Fitting a nanobody to an XRE family transcription factor

A surface that mixes oily and charged side chains poses a chemical problem: a binder has to cover the hydrophobic parts without stripping water from polar groups that it cannot pair. This site on an XRE family transcription factor was such a surface, with leucines and valines lying among glutamates, arginines and a glutamine.

The target sequence was: MTDEDIARQIAEDPDAPPDLSDAPPELVRVIHPPGGVNVRGIRAKLDLTQEEFAGRFGFSVNHLRDWEQGRTQPDASTQILLLVIEREPELVAAVVAQKSVGWSA

The starting nanobody was: EVQLVESGGGVVQPGGSLRLSCAASGSDFSLYYLAWYRQAPGKQRELVALIDPDGDTTSADSVKGRFTISRVNAKDTVYLQMNSLRPEDTALYYCYMLRITDDAAYHYWGQGTLVTVSS

Backbone model:
Amino acid sequence: MTDEDIARQIAEDPDAPPDLSDAPPELVRVIHPPGGVNVRGIRAKLDLTQEEFAGRFGFSVNHLRDWEQGRTQPDASTQILLLVIEREPELVAAVVAQKSVGWSA
Amino acid sequence: EVQLVESGGGVVQPGGSLRLSCAASGSDFSLYYLAWYRQAPGKQRELVALIDPDGDTTSADSVKGRFTISRVNAKDTVYLQMNSLRPEDTALYYCYMLRITDDAAYHYWGQGTLVTVSS
């Protein structure tokens, strides 16, 4: 297998980072959607319980439950963080583990 | 315009060492979380190492003790020193930059540099 074959197989993998040649930088921005960030959907993609998600990413379980039930919404900065978690969960979990702190709302 | 330039990949024998570099232009590097990811054929992309804006580092268990991430903000450059390389470290290595503010996240991927460890 040549080096070119290895690179091509990785680039064609659905889990590979997107090809960013000539692409503009990606900006994640909270735009005030009527329902807010789909917190339950993000957690379901990661196959985590509410307790696991809260512990791994440094949230209060009670806040997470309220968000998913629609009783409250995360503030703007927390919504940005949730969108980053959806894209790069491993990185955010590493930050939380490194600092032993939760993210504040 | 931000550009990420990765270098230092190549072919090396098991037990060897390589140092990867990723230099950015057009941004204030000091505000970013910086990371190296890797992906081998048929495997999911994985986080290898992370360094935060304060200089605190984290490494994946599979590379702990062998790989060291560092940053030199004056050069807008992040490094990955890879020692005691093994065939299973063969992968395309990507640098990644992330900055989170109250109303946006800015992130960039490099194009990758290939590391091949062969006997």

Numbering runs sequentially along each chain, not by an antibody scheme. All structures and binding changes came from a model's prediction of each variant's interface, not from measurement. Each trial edited the best design so far, called the parent.

Trial 1, Asp56Tyr + Tyr96Gly + Asp102Ser, was disfavored by the calculation. In the parent, Asp56 in CDR2 formed a salt bridge with target Lys99, Tyr96 in CDR3 lay against target Glu88 and Leu91, and Asp102 hardly reached the target. The variant could not be placed reliably. Losing the charge pair or the ring may have been responsible.

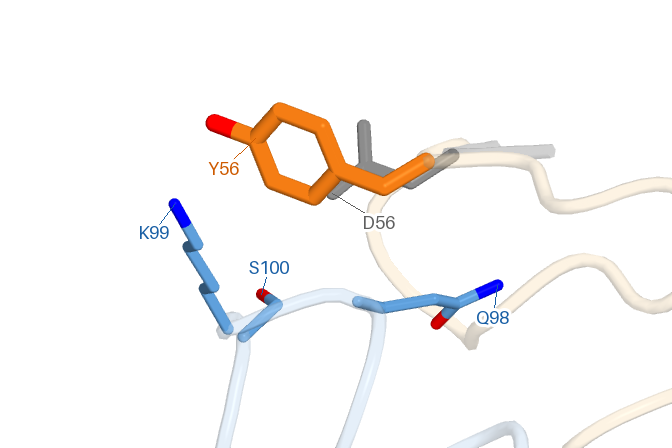
Asp56Tyr is shown near target Gln98, Lys99 and Ser100, with the old side chain gray, the new one orange and target residues blue. Only one of the repeated predictions is pictured each time, with dashes for its possible hydrogen bonds; a bond that most other predictions lack is treated as absent in the text.

Trial 2, Thr58Ala + Tyr96Leu, was strongly disfavored. Binder Thr58 had hydrogen-bonded to target Gln98, which an alanine side chain cannot do, and leucine offered target Glu88 and Leu91 a different shape from the flat tyrosine. No dependable complex emerged to show which edit mattered more.

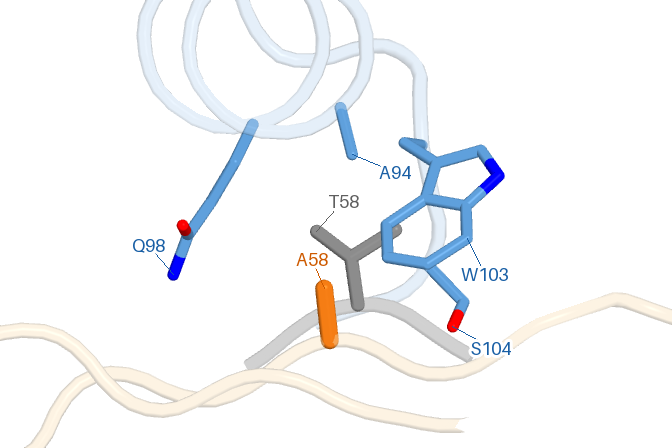
Thr58Ala is shown with target Ala94, Gln98, Trp103 and Ser104.

Trial 3 made Asp56Ser + Thr101Phe, which the calculation strongly disfavored. Serine removed the charge that had paired with target Lys99, while phenylalanine added bulk where binder Thr101 had only grazed target Ile80. The variant's position was too uncertain for new contacts to be read.

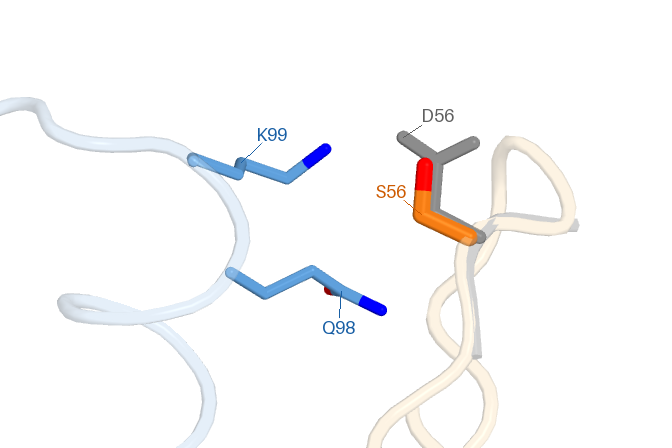
Asp56Ser is shown with target Gln98 and Lys99, the variant laid onto the parent's pose.

In trial 4, Ala35Met + Leu98Asn + Thr101Ile was heavily disfavored. Binder Leu98 had rested on target Val84, and Ala35 and Thr101 had lightly touched target Leu91 and Ile80, respectively. A polar amide facing valine, or crowding by methionine, could have hurt, but there was no trustworthy pose to check.

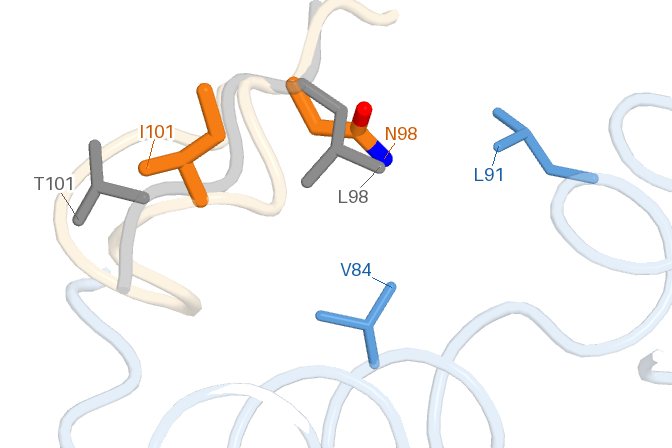
Leu98Asn and Thr101Ile are overlaid on the parent's pose beside target Val84 and Leu91.

Trial 5, Thr58Ser + His107Ile, was strongly favored by the calculation and became the parent. Binder Ser58 kept the hydrogen bond to target Gln98 and added packing and a backbone hydrogen bond there. Binder His107 had bonded to target Glu26, whereas Ile107, in a shifted pose, paired backbone to backbone with target Arg29.

Binder Ala105 now paired likewise with target Ile31, and binder Asp52 and Asp103 gained hydrogen bonds to target Gln98 and His32, respectively. CDR3 thus ran along the target strand in a new register. Isoleucine, being branched at the beta carbon, suits extended backbones and may have encouraged this, although neither edit was tested alone.

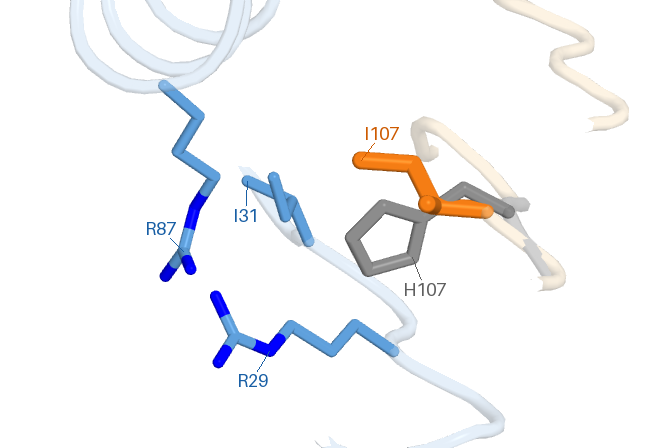
His107Ile is shown with target Arg29, Ile31 and Arg87, the earlier binder laid onto the variant's pose.

Trial 6, Asp56Tyr + Ser58Asn, was disfavored. Both original residues had hydrogen-bonded to target Gln98. Binder Tyr56 merely leaned on it, and Asn58 lay against target Ala94 instead. The pose moved, and binder Ala105 changed backbone partner from target Ile31 to Val30, so the cost may have come partly from a slipped strand.

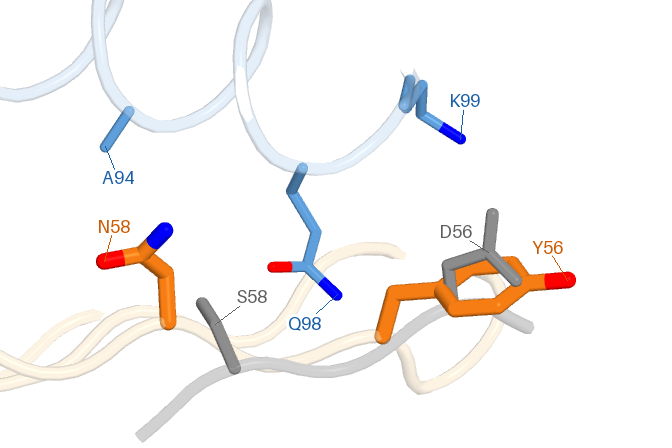
Ser58Asn and Asp56Tyr are shown with target Ala94, Gln98 and Lys99.

Trial 7, Thr57Asn + Asp103Gln, left the calculation essentially indifferent, and the parent stayed. Binder position 57 brushed target Gln98 either way. Gln103 lost the backbone hydrogen bond to target His32, and binder Asp52 lost its bond to target Gln98, suggesting that neither bond was essential.

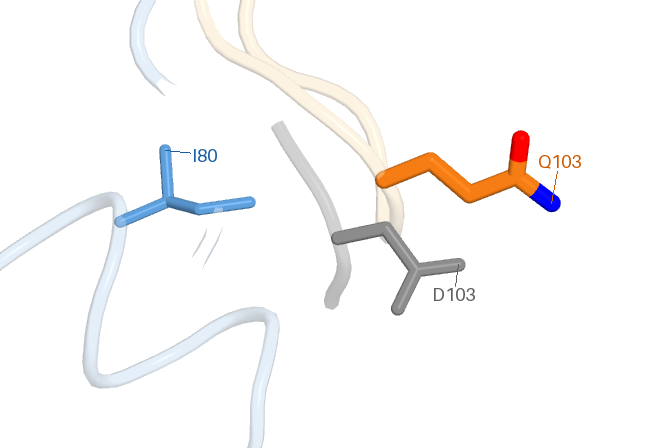
Asp103Gln is shown beside target Ile80.

Trial 8 combined Tyr33Asn + Ser58Val + Ile107Ser and was strongly disfavored. The edits removed a CDR1 ring that had covered target Val95 and Trp103, a hydroxyl beside target Gln98, and the branched side chain opposite target Arg29. The model found no convincing arrangement, and the three losses could not be separated.

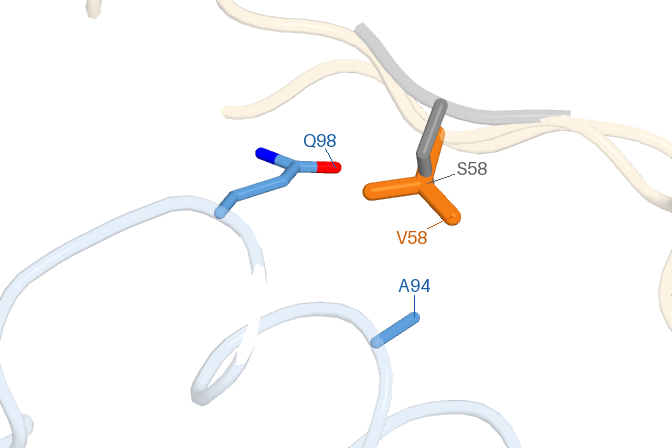
Ser58Val is overlaid on the parent's pose near target Ala94 and Gln98.

Trial 9, Ala105Phe + Tyr106Trp, was also strongly disfavored. Binder Phe105 reached target Val28, Val30, Ile80, Val84 and Arg87, but its backbone partner switched from target Ile31 to Val28. Binder position 106 moved from target Val30 to Leu27, and Ile107 lost its pairing with target Arg29. The added hydrophobic contact apparently did not repay the displacement of the strand.

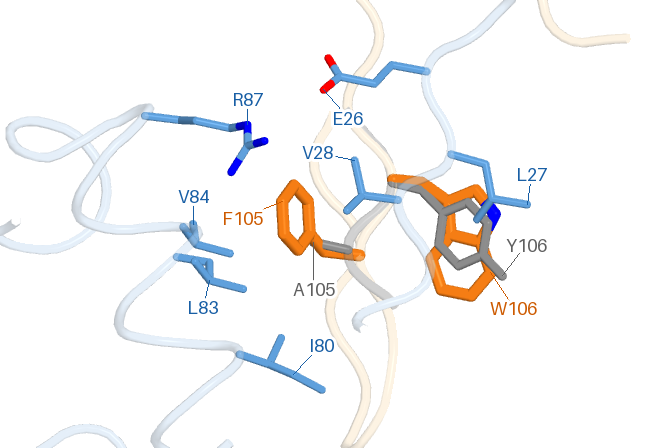
Ala105Phe and Tyr106Trp are shown with target Leu27, Val28, Ile80, Val84 and Arg87, the earlier binder laid onto the variant's pose.

Trial 10 introduced Leu31Asp + Ser58Thr + Ile107Asp, and the calculation disfavored it. Binder Asp107 kept the backbone bond to target Arg29 and added a salt bridge to it. Thr58 retained a hydrogen bond to target Gln98 but lost serine's other contacts, and binder position 31 had no steady partner before or after. An exposed salt bridge competes with water, and this one may have returned too little to offset the other changes.

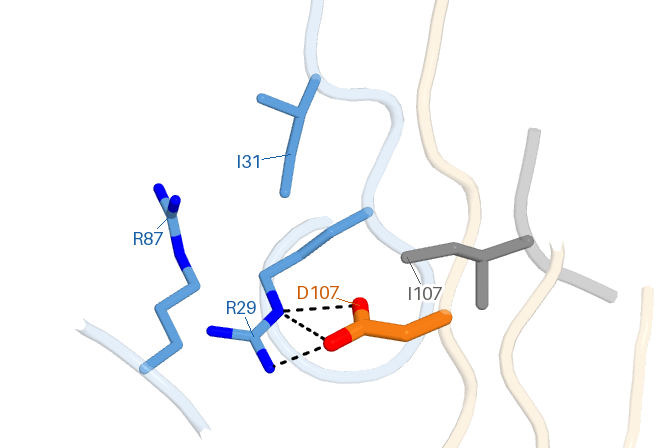
Ile107Asp is shown with target Arg29, Ile31 and Arg87.

Trial 11, Asp52Ile + Asp102Lys + Tyr106Lys, was favored, and all three edits entered the parent. Binder Ile52 packed against target Gln98, giving up aspartate's hydrogen bond there and its salt bridge to target Lys99. Lys102 remained at the fringe, and Lys106 lay on target Val30 as tyrosine had, presumably through its hydrocarbon stem. Binder Asp54 also lost its salt bridge to target Lys99. Isoleucine may have been cheaper to bury than aspartate, but the contacts did not clearly explain the gain.

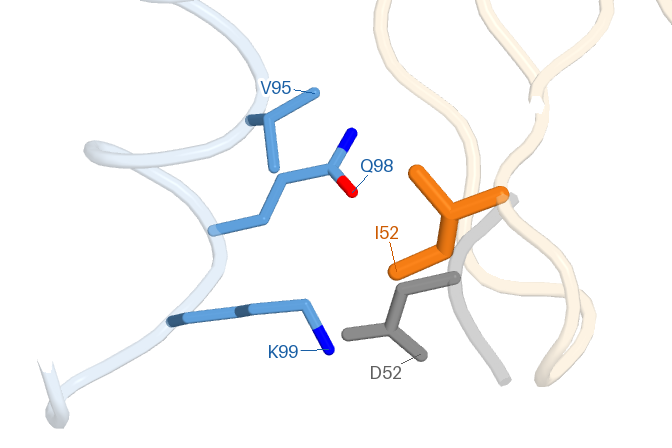
Asp52Ile is shown with target Val95, Gln98 and Lys99.

Trial 12, Thr57Glu + Ser58Tyr + Asp103Asn, was neither favored nor disfavored and was not kept. Binder Glu57 preserved a backbone hydrogen bond to target Gln98, and position 103 stayed peripheral. Tyr58 exchanged the hydrogen bond to target Gln98 for packing on target Ala94, so serine was replaceable in this setting.

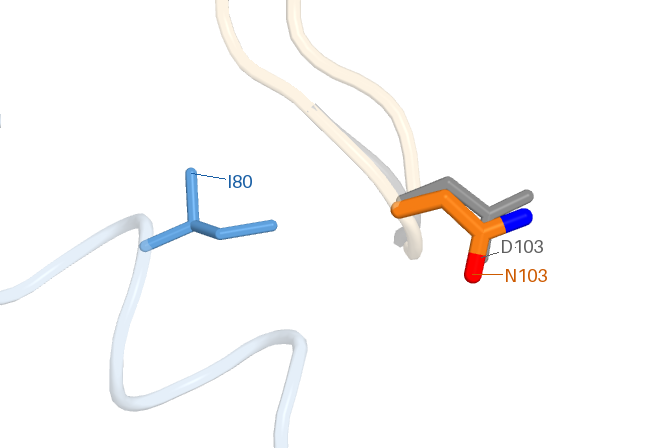
Asp103Asn is shown beside target Ile80.

In trial 13, Asp56Asn + Lys106Arg came out about level with the parent, which was retained. Binder Asn56 turned a glancing contact into a hydrogen bond to the backbone of target Gln98, while binder Ser58 lost its bond to that residue, perhaps an even trade. Arg106 covered target Val30 as lysine had.

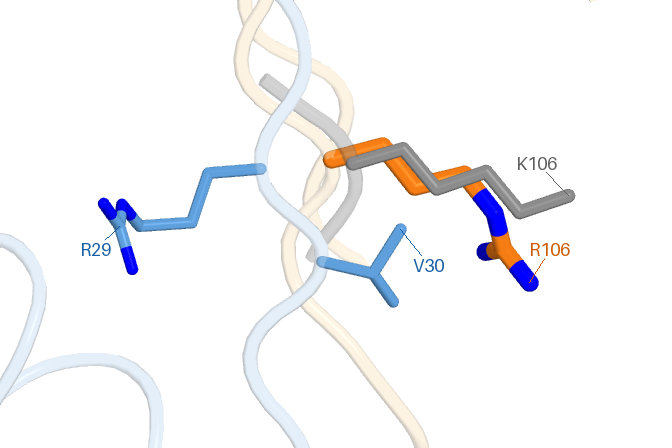
Lys106Arg is shown with target Arg29 and Val30.

Trial 14, Ile52Asp + Lys102Asp + Ile107Leu, was strongly disfavored by the calculation. Binder Asp52 recovered its bonds to target Gln98 and Lys99, position 102 stayed marginal, and Leu107 kept the backbone pairing with target Arg29 while also packing against it. The pose shifted, but these contacts gave no clear reason for the drop. Undoing two edits from trial 11 and losing beta branching at 107 could both have contributed.

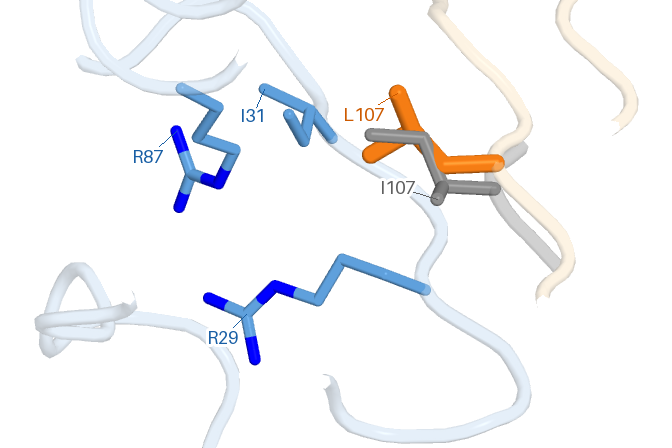
Ile107Leu is shown with target Arg29, Ile31 and Arg87.

Trial 15, Tyr96Ser + Asp103Phe, was heavily disfavored. Serine lacked the ring that had lain on target Glu88 and Leu91, and phenylalanine replaced a residue that only skimmed target Ile31 to Pro33 and Ile80. No reliable complex was predicted. Since binder position 103 had tolerated other replacements, albeit polar ones, losing Tyr96 was the likelier cause.

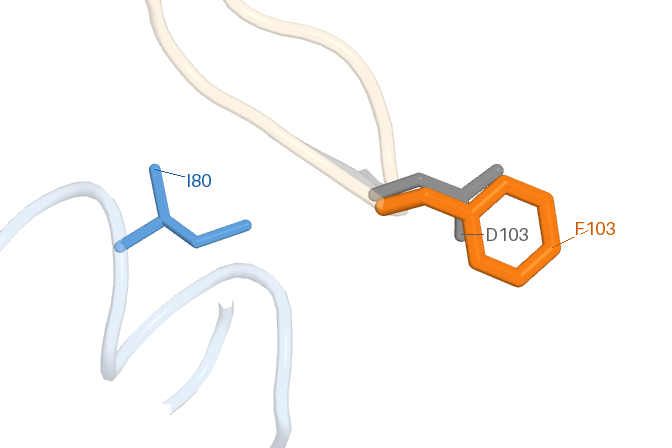
Asp103Phe is overlaid on the parent's pose beside target Ile80.

Trial 16 made Tyr96Phe + Ala104Lys, which the calculation strongly disfavored. Phenylalanine kept the ring that had met target Glu88 and Leu91 but lacked its hydroxyl. Lysine put a long, charged chain where binder Ala104 had just touched target Val30, Ile31, His32 and Ile80. With the pose unresolved, either edit could have been responsible.

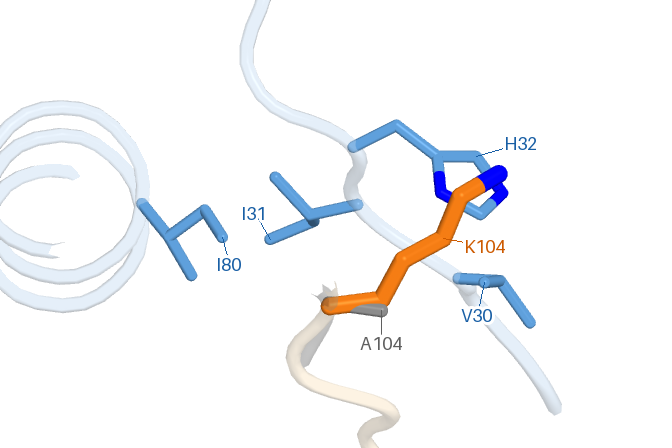
Ala104Lys is overlaid on the parent's pose with target Val30, Ile31, His32 and Ile80.

The best design was the one from trial 11, carrying Asp52Ile + Thr58Ser + Asp102Lys + Tyr106Lys + His107Ile. The calculation strongly favored it over the start and predicted its interface with confidence.

Its sequence was: EVQLVESGGGVVQPGGSLRLSCAASGSDFSLYYLAWYRQAPGKQRELVALIIPDGDTSSADSVKGRFTISRVNAKDTVYLQMNSLRPEDTALYYCYMLRITKDAAKIYWGQGTLVTVSS

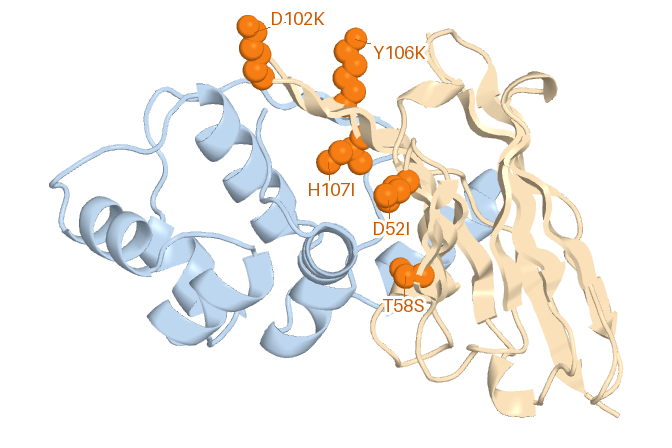
The whole final complex is shown with the target pale blue, the binder pale orange and the side chains that differ from the start as orange spheres.

Overall, the predictions favored a binder whose CDR3 paired with the target strand, with the backbones of binder Ala105, Ile107 and the adjoining Trp109 bonded to target Ile31, Arg29 and Leu27. The preferred designs had a small residue at 105 and isoleucine at 107, while tyrosine, lysine or arginine at 106 could cover target Val30.

Against the target helices, the favored designs kept large side chains with ample nonpolar surface: binder Tyr33 on target Val95, Leu50 and Tyr96 on target Leu91, and Ile100 on target Ile80 and Leu81. Binder Tyr37 hydrogen-bonded to target Glu88. Target Gln98 was met by packing from binder Ile52 and by CDR2 hydrogen bonds whose source could vary.

The predictions argued against bulk at binder 105 and 106 together, and against replacing Tyr96, since every variant lacking it lost a reliable pose, though always alongside other edits. They also gave no support to collecting salt bridges, as variants that gained them with target Arg29 or Lys99 were still disfavored.